A nanobody against a mycobacterial ChsH2 zinc ribbon protein

The surface this nanobody covers is built from several short strands and their neighboring loops. Acidic and basic side chains lie among threonines and hydrophobic residues, with some backbone exposed for hydrogen bonding. The target is a ChsH2 rubredoxin-like zinc ribbon domain-containing protein from Mycobacteriales. All structures and changes in binding described here come from computer prediction, and none has been measured.

Target sequence: MRVAVHPRLYDPSFDDPLLAGTECRECGRVYFPPMGLGCENCGAAADKLTETRFTATGVVFAVADVAVPAQGGPFTIAEIVLDAGPLIRISVHPDSATVRIGDRVTGHWHRSRRQEAGADLVEPMAVLVSGETA

Starting nanobody: QVQLQESGGGLVQAGGSLRLSCAKSGRTYSILYEGWFRQAPGKEREFVAAINLIDDPPNYADSVKGRFTILRDKGMNTAYLQMNSLEPEDTAVYYCAAKHYTGPSTNVYKFWGQGTQVTVSS

The predicted pose of the binder on its target:
């Protein structure tokens, strides 16, 4: 059974990771993390904001390498402009091919670096998607 | 960029049936929600049906409940609207629509087809 490292952000009910965010019903802008105050794009009030979910699928905007001196080797973070709209940051999945700016990626579950006793926590990590690049 | 193409419209007698198809192409991998809308001459476009591609329960407008069924062919990148017990009031151009995220079925959709005419005669 999957347990998300951030259960308010990641819905672990499905084999593909889903992100939890907010949609403005007036203009269609999508937020991640969730937004509760009102739509910054069109000025709609908070009662026009609804919960939404989407995959971590999109185009890589930026890539950064991160050293983890106490826990194995280095890892990579991707900034992704999602097809759903928001810009997010998630780690690159260790089984993925190298990810570069402009590549298409989607999210797969992977064991998180953040672990708690009695739970095997997961988070979405980016995997290169063949055939939809560029 | 997602492209949608409806087909299956036509002329049918009241009480008859039609099945509309919506074929998708482009960036379809992350599509999570598909809907059907219709527009009769001189009226605003109205919601007909929608399906969340990650949850089972489709949503229907009250005027079509029990008569229309939305279906999905996972392998064919195609959604269907089965329309039974058609009435003259169902005459409209029918549009399919899609978005990359879940939400209210009547809400704003980003991608739209060109439409297919359905005409129901007495």
């Amino acid at each position: 059974m999957r347990v998300a490292v951030h259960p308010r952000l990641y819905d672990p009910s499905f084999d593909d990771p889903l992100l939890a965010g907010t949609e403005c019903r007036e203009c269609g802008r999508v937020y991640f993390p969730p937004m509760g105050l009102g739509c910054e794009n069109c000025g709609a009030a908070a009662d026009k904001l609804t919960e939404t979910r989407f995959t971590a699928t999109g185009v890589v905007f930026a890539v950064a390498d991160v050293a983890v001196p106490a826990q194995g080797g280095p890892f990579t973070i991707a900034e992704i402009v999602l097809d759903a709209g928001p810009l997010i940051r998630i780690s690159v999945h260790p089984d993925s091919a190298t990810v570069r700016i402009g590549d298409r990626v989607t999210g797969h579950w992977h064991r998180s670096r953040r672990q708690e006793a009695g739970a095997d926590l997961v988070e979405p990590m980016a995997v290169l998607v063949s055939g939809e690049t560029a | 960029q997602v492209q949608l193409q409806e087909s299956g419209g036509g002329l049918v007698q009241a009480g008859g049936s039609l099945r509309l198809s919506c074929a998708k192409s482009g960036r379809t991998y992350s599509i999570l929600y598909e809907g059907w809308f219709r527009q009769a001459p001189g009226k605003e476009r109205e919601f007909v049906a929608a399906i969340n591609l990650i949850d089972d329960p489709p949503n229907y407008a009250d005027s079509v409940k029990g008569r229309f069924t939305i279906l999905r062919d996972k392998g064919m990148n195609t959604a269907y609207l089965q329309m039974n017990s058609l009435e003259p009031e169902d005459t409209a151009v029918y549009y399919c629509a899609a978005k990359h995220y879940t939400g209210p079925s009547t809400n704003v959709y980003k991608f739209w087809g060109q439409g297919t005419q359905v005409t129901v005669s007495s």

Numbering runs sequentially along each chain, with no antibody scheme. Edits are always to the nanobody, and each candidate is made from, and compared with, the best design so far.

The first candidate, Y29->D/Y101->T, is predicted to be strongly beneficial. In CDR1, Y29 only grazes the target's T57 and T106, whereas aspartate forms a salt bridge with target R104, despite sitting near the acidic D83. In CDR3, threonine keeps the tyrosine's hydrogen bond to target E23 and its packing against E23, V30 and F54, trading A84 for T52. Nanobody V108 also settles against target R25. The new charge pair and the more compact hydroxyl side chain may both help, but their shares cannot be separated. Both edits are carried forward.

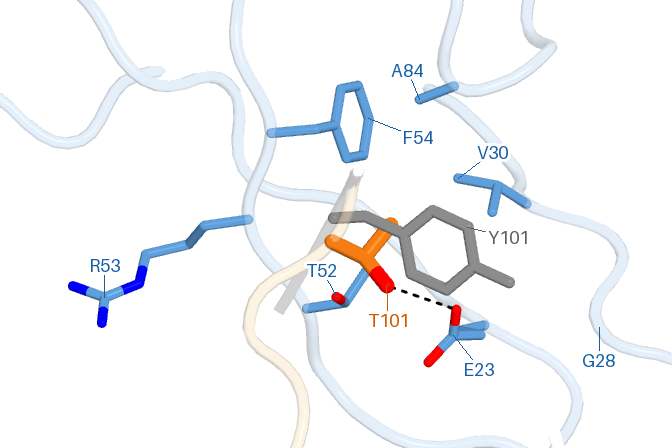
Y101->T near target E23, V30, T52 and F54, with the old side chain gray, the new one orange and target residues blue, as in all the close-ups. In every panel, a dashed line is a polar contact in that particular model; a bond that most other predictions lack is treated as absent in the text.

I54->V/N107->K is predicted to be neutral. Valine in CDR2 reaches the same hydrophobic pair as isoleucine, the target's F14 and L18. In CDR3, lysine replaces a glancing contact with target R25 by a salt bridge to E26. That brings no net gain, perhaps because an exposed charge pair competes with water, and neither edit is kept.

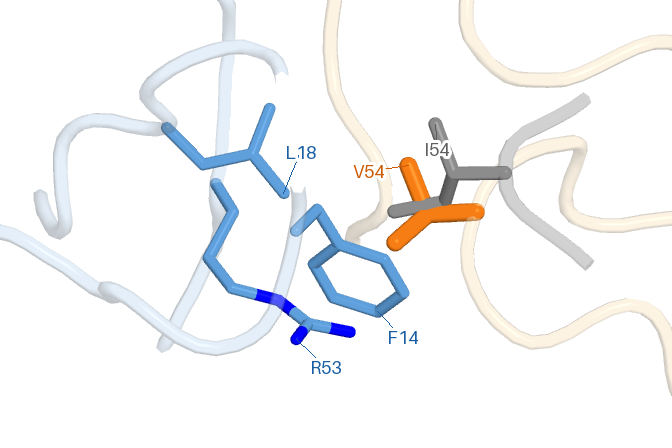
I54->V beside target F14, L18 and R53.

For D29->K/T102->I the prediction is also neutral. Lysine gives up both the salt bridge to target R104 and the like-charge approach to D83, and lies against T106 and V129. In CDR3, isoleucine cannot make threonine's side-chain hydrogen bond to the target's R53 backbone, but the main-chain bond to R53 survives and another appears with T52. Nanobody R27 also gains a bond to the target's T133 backbone. Either the lost interactions are dispensable or the new ones offset them. The best design so far is unchanged.

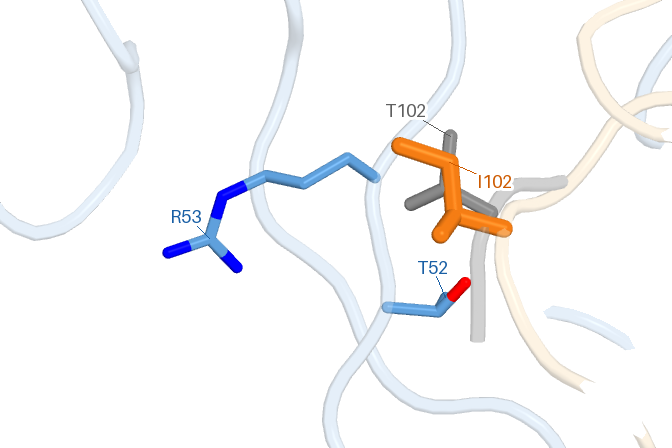
T102->I next to target T52 and R53.

K110->D, in CDR3, is predicted to be strongly deleterious. The lysine has no persistent contact with the target, yet with aspartate the nanobody can no longer be placed with confidence. The contacts do not explain this. Reversing the charge might disturb the shape of CDR3 or its electrostatic fit to the target, and the lysine stays.

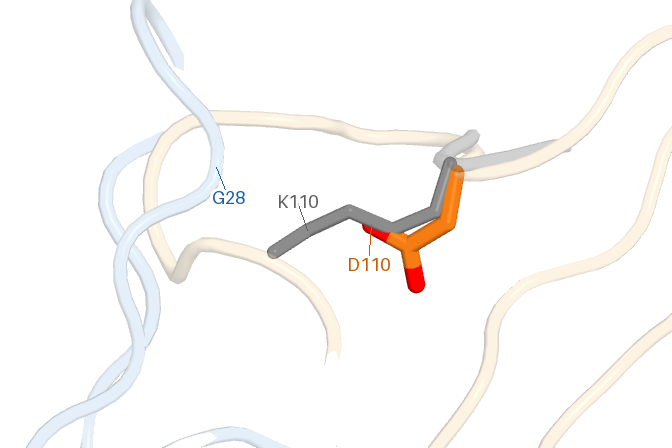
K110->D near target G28, with the variant laid onto the earlier design's pose.

The CDR3 edit V108->G comes out neutral in the prediction. Valine rests against the target's R25 and G28, while glycine only brushes E23 and G28. Nanobody T101 loses its packing against E23, but N107 now lies against target E26 and hydrogen bonds to the backbone of R25 and E26. The loop seems able to exchange packing for polar contacts here. Valine is retained.

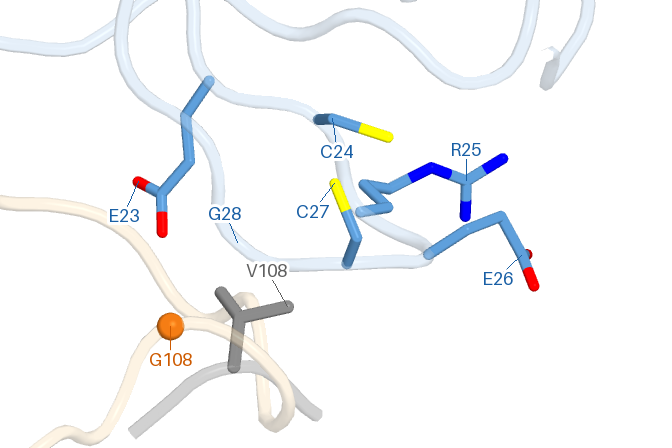
V108->G alongside the target stretch from E23 to G28.

A strongly deleterious effect is predicted for S30->I/L32->M, both in CDR1. Isoleucine still touches the target's T57 and D83, but has no hydroxyl to maintain serine's hydrogen bond to D83. Methionine leaves leucine's place against F54 and T55 for target L18. The salt bridge from nanobody D29 and the packing of T101 against E23 also go, though N107 gains a bond to the E26 backbone. CDR1 appears less well seated, and either edit could be responsible. Both are dropped.

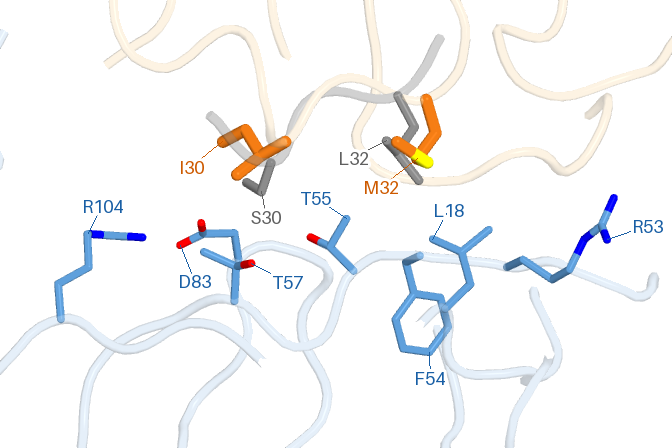
S30->I/L32->M among target L18, F54, T55, T57, D83 and R104.

S105->A, in CDR3, is predicted to be neutral. Serine only skims the target's E23 and R25, while alanine nestles against both and hydrogen bonds to E23 through its backbone. Nanobody P104 picks up target T50, and T101 loses its packing against E23. The serine hydroxyl looks unnecessary in this setting, but removing it offers no advantage, so it remains.

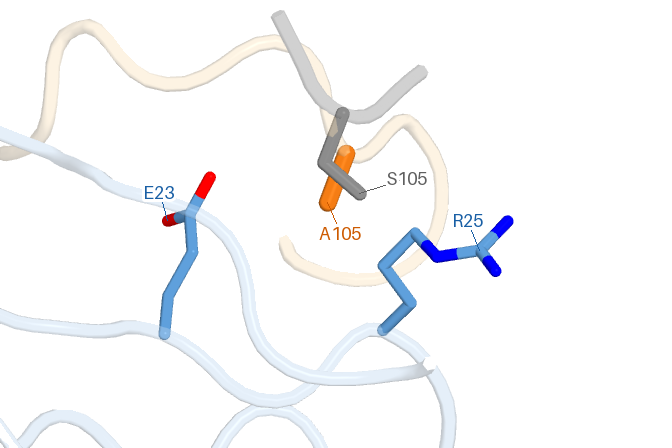
S105->A beside target E23 and R25.

With S30->G/G103->D, the predicted effect is deleterious. Glycine at 30 loses the hydrogen bond to target D83 and the snug contact with T57 and D83. In CDR3, aspartate at 103 turns a faint contact with target T52 into packing and hydrogen bonds with T50 and T52, but it brings negative charge close to E23, and nanobody K99 loses its salt bridge to that glutamate. The missing hydroxyl, the repulsion or both could outweigh the added contacts. Neither edit is adopted.

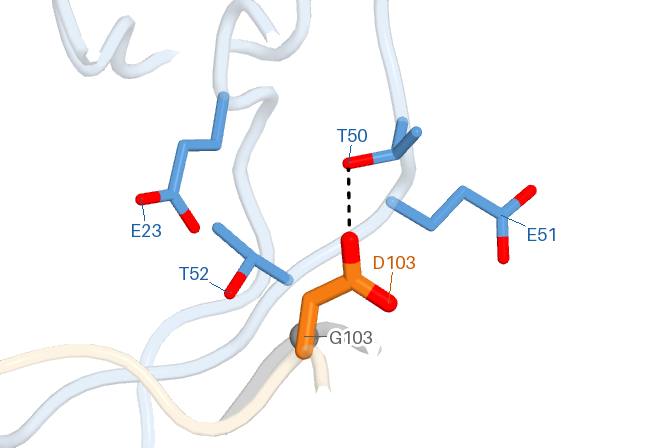
G103->D near target E23, T50, E51 and T52.

The CDR1 pair D29->Q/L32->T is predicted to be deleterious. Uncharged glutamine cannot form the salt bridge to target R104 and makes only light contacts. Threonine, shorter and more polar than leucine, loses F54 and just reaches R53 and T55. Since the candidate with lysine at 29 also lacked the salt bridge and held level, position 32 is the likelier cause, although this pair cannot prove it. Both are set aside.

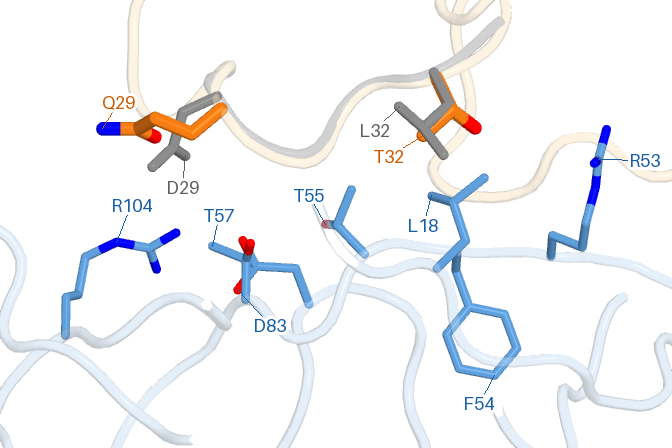
D29->Q/L32->T with target R53, F54, T55, T57, D83 and R104.

L32->F/T101->Q is predicted to be strongly deleterious. Phenylalanine keeps the contact with target T55 but exchanges F54 for L18. Glutamine reproduces threonine's hydrogen bond to E23 and its packing against E23, V30, T52 and F54. The visible change is therefore at 32, though a longer, more flexible side chain at 101 could carry a cost of its own. The best design so far stands.

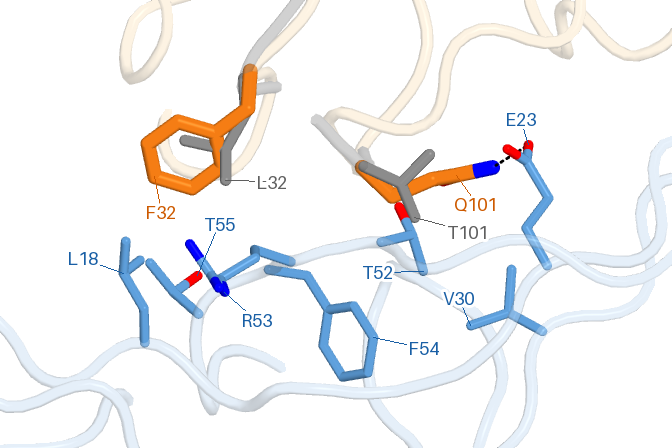
L32->F/T101->Q against target L18, E23, V30, T52, F54 and T55.

The prediction for I54->V/P104->T is neutral. Valine again covers the target's F14 and L18, and neither proline nor threonine at 104 engages the target consistently. CDR3 apparently does not depend on the proline's rigidity there. Neither edit goes forward.

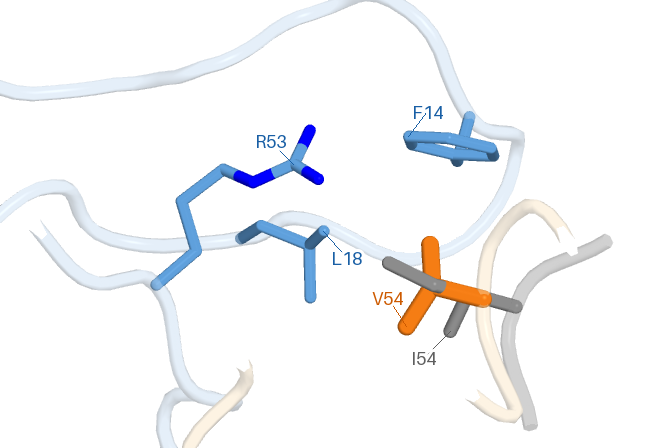
I54->V with target F14 and L18, and R53 nearby.

P57->S, in CDR2, is predicted to be beneficial. Neither residue makes a lasting contact with the target, and the contact gained is over in CDR3, where N107 hydrogen bonds to the target's R25 backbone. Replacing proline may let CDR2 relax and the nanobody settle differently, but the contacts offer no direct explanation. The serine joins D29 and T101 in the best design so far.

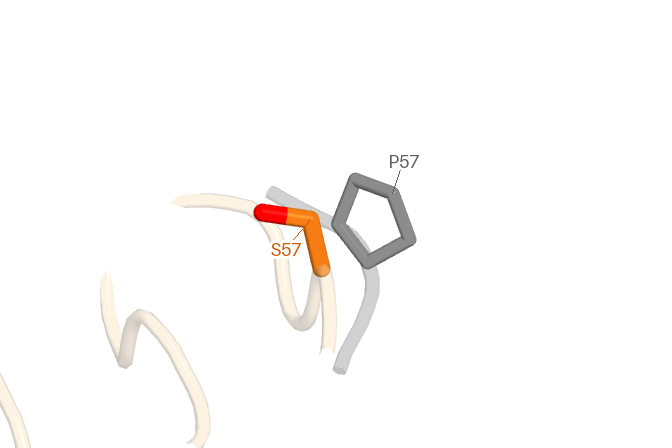
P57->S, with no target residue close enough to be drawn.

On this background, L32->F alone is predicted to be strongly deleterious. The ring keeps target T55 but loses F54, and this time no second edit shares the blame. Methionine, threonine and phenylalanine have all given up F54, which suggests that the site needs leucine's particular length and branching more than hydrophobic bulk. Leucine stays.

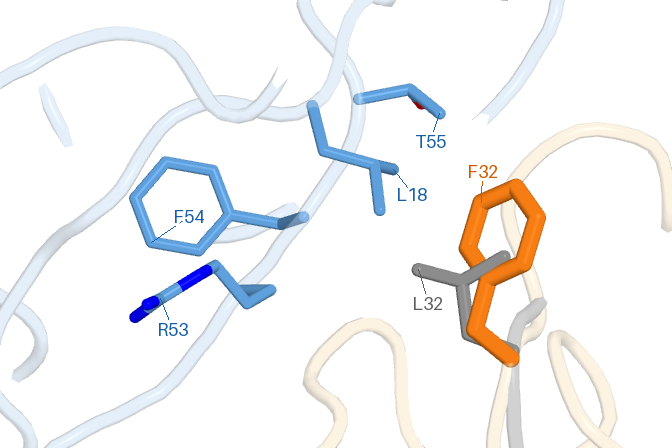
L32->F near target L18, R53, F54 and T55.

N107->K by itself has a neutral predicted effect. The asparagine now hydrogen bonds to the backbone of target R25 and E26, whereas lysine simply lies against E26. Those bonds appear replaceable, but nothing is gained and the edit is not kept.

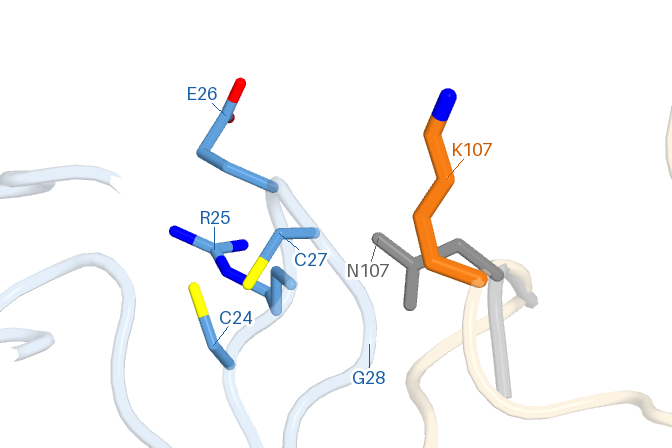
N107->K by the target segment from C24 to G28.

Tried again with S57 in place, I54->V/N107->K is predicted to be neutral. Valine preserves the contacts with target F14 and L18, and lysine exchanges asparagine's backbone bonds for a salt bridge to E26. Nanobody S105 takes up a bond to the R25 backbone, while T101 loses touch with target V30. The exchanges seem to balance, leaving the best design so far as it is.

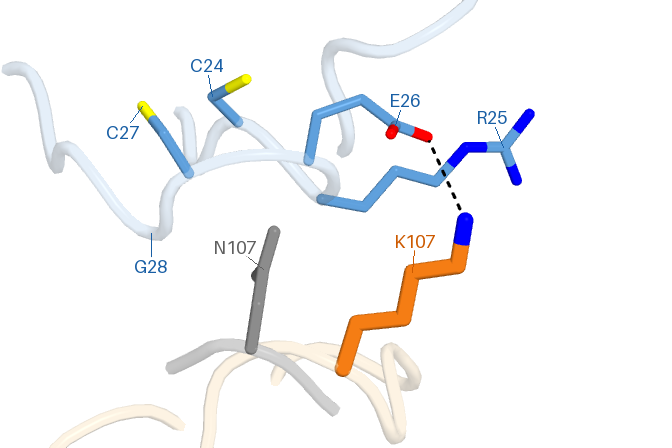
N107->K with target R25, E26 and their neighbors.

Alone, I54->V is likewise neutral in the prediction. Both branched side chains meet the target's F14 and L18, so isoleucine's extra carbon seems to matter little to this patch. Isoleucine remains.

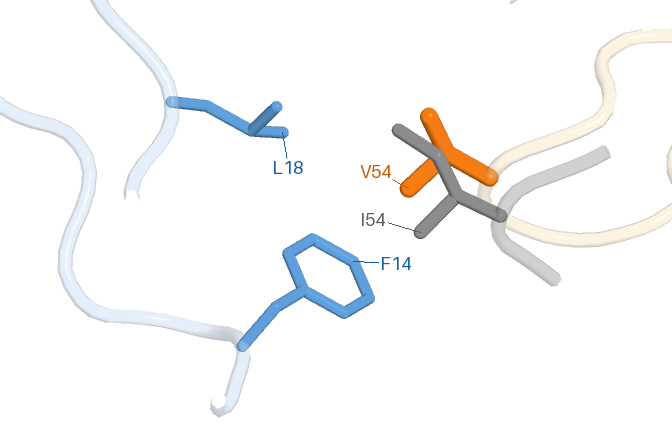
I54->V against target F14 and L18.

E34->M, at the end of CDR1, is predicted to be neutral. Neither side chain holds a contact with the target, which probably explains why exchanging a charge for a hydrophobic group goes unnoticed. The edit is not carried forward.

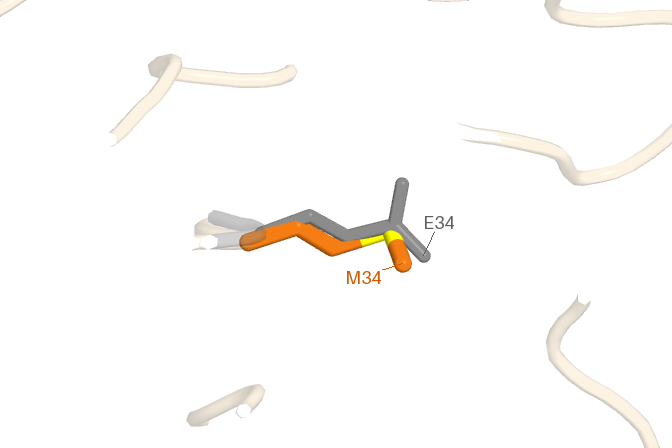
E34->M, with no target residue near enough to show.

The CDR3 pair T101->L/G103->H is predicted to be strongly deleterious. Leucine fits against the target's E23, V30, T52 and F54 but cannot hydrogen bond to E23. Histidine leans on T50 and T52, losing glycine's backbone bond to T52. Further along, nanobody S105 and N107 both lose their hold on target R25. Added bulk seems a poor substitute for these polar contacts, though the edits cannot be judged separately. Both are discarded.

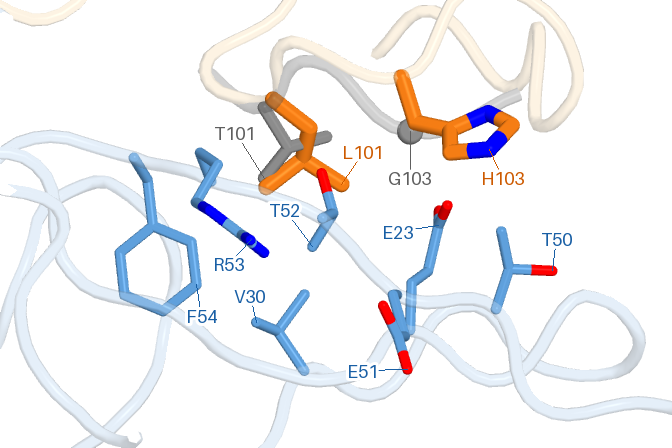
T101->L/G103->H among target E23, V30 and the stretch from T50 to F54.

The best design overall carries Y29->D/P57->S/Y101->T. Its interface is modelled with confidence, and together the edits are predicted to be strongly beneficial relative to the start.

Final nanobody: QVQLQESGGGLVQAGGSLRLSCAKSGRTDSILYEGWFRQAPGKEREFVAAINLIDDSPNYADSVKGRFTILRDKGMNTAYLQMNSLEPEDTAVYYCAAKHTTGPSTNVYKFWGQGTQVTVSS

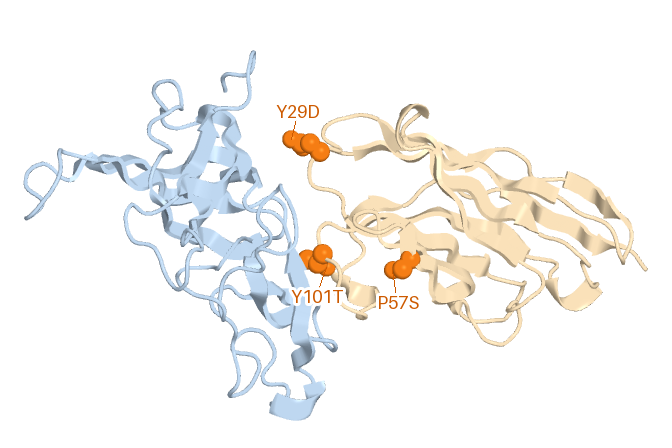
The whole final complex, with the target pale blue, the nanobody pale orange and the side chains that differ from the start as orange spheres.

The predictions favor a binder that lays CDR3 along the target's T52 and R53 backbone and around E23, while CDR1 covers F54, T55 and D83. The clearest side-chain preference is for leucine at nanobody position 32, against target F54. Position 101 suits a compact hydrogen-bond donor that reaches E23 and touches V30 and F54. Serine at 30, bonded to D83, and glycine at 103 also look worth keeping, although the evidence for these three positions comes from paired edits. Aspartate at 29 complements target R104 without appearing indispensable, and H100, never varied, holds against D83 and A84. Away from the contacts, the predictions prefer serine to proline at 57 and lysine to aspartate at 110.

There is more freedom at 54, where either isoleucine or valine serves the target's F14 and L18, and at 104, 105, 107 and 108, where the changes tried make little predicted difference. What the predictions discourage is an aromatic ring at 32, an acid at 110 and, less certainly, removing the hydroxyls at 30 and 101 or placing bulk or negative charge at 103.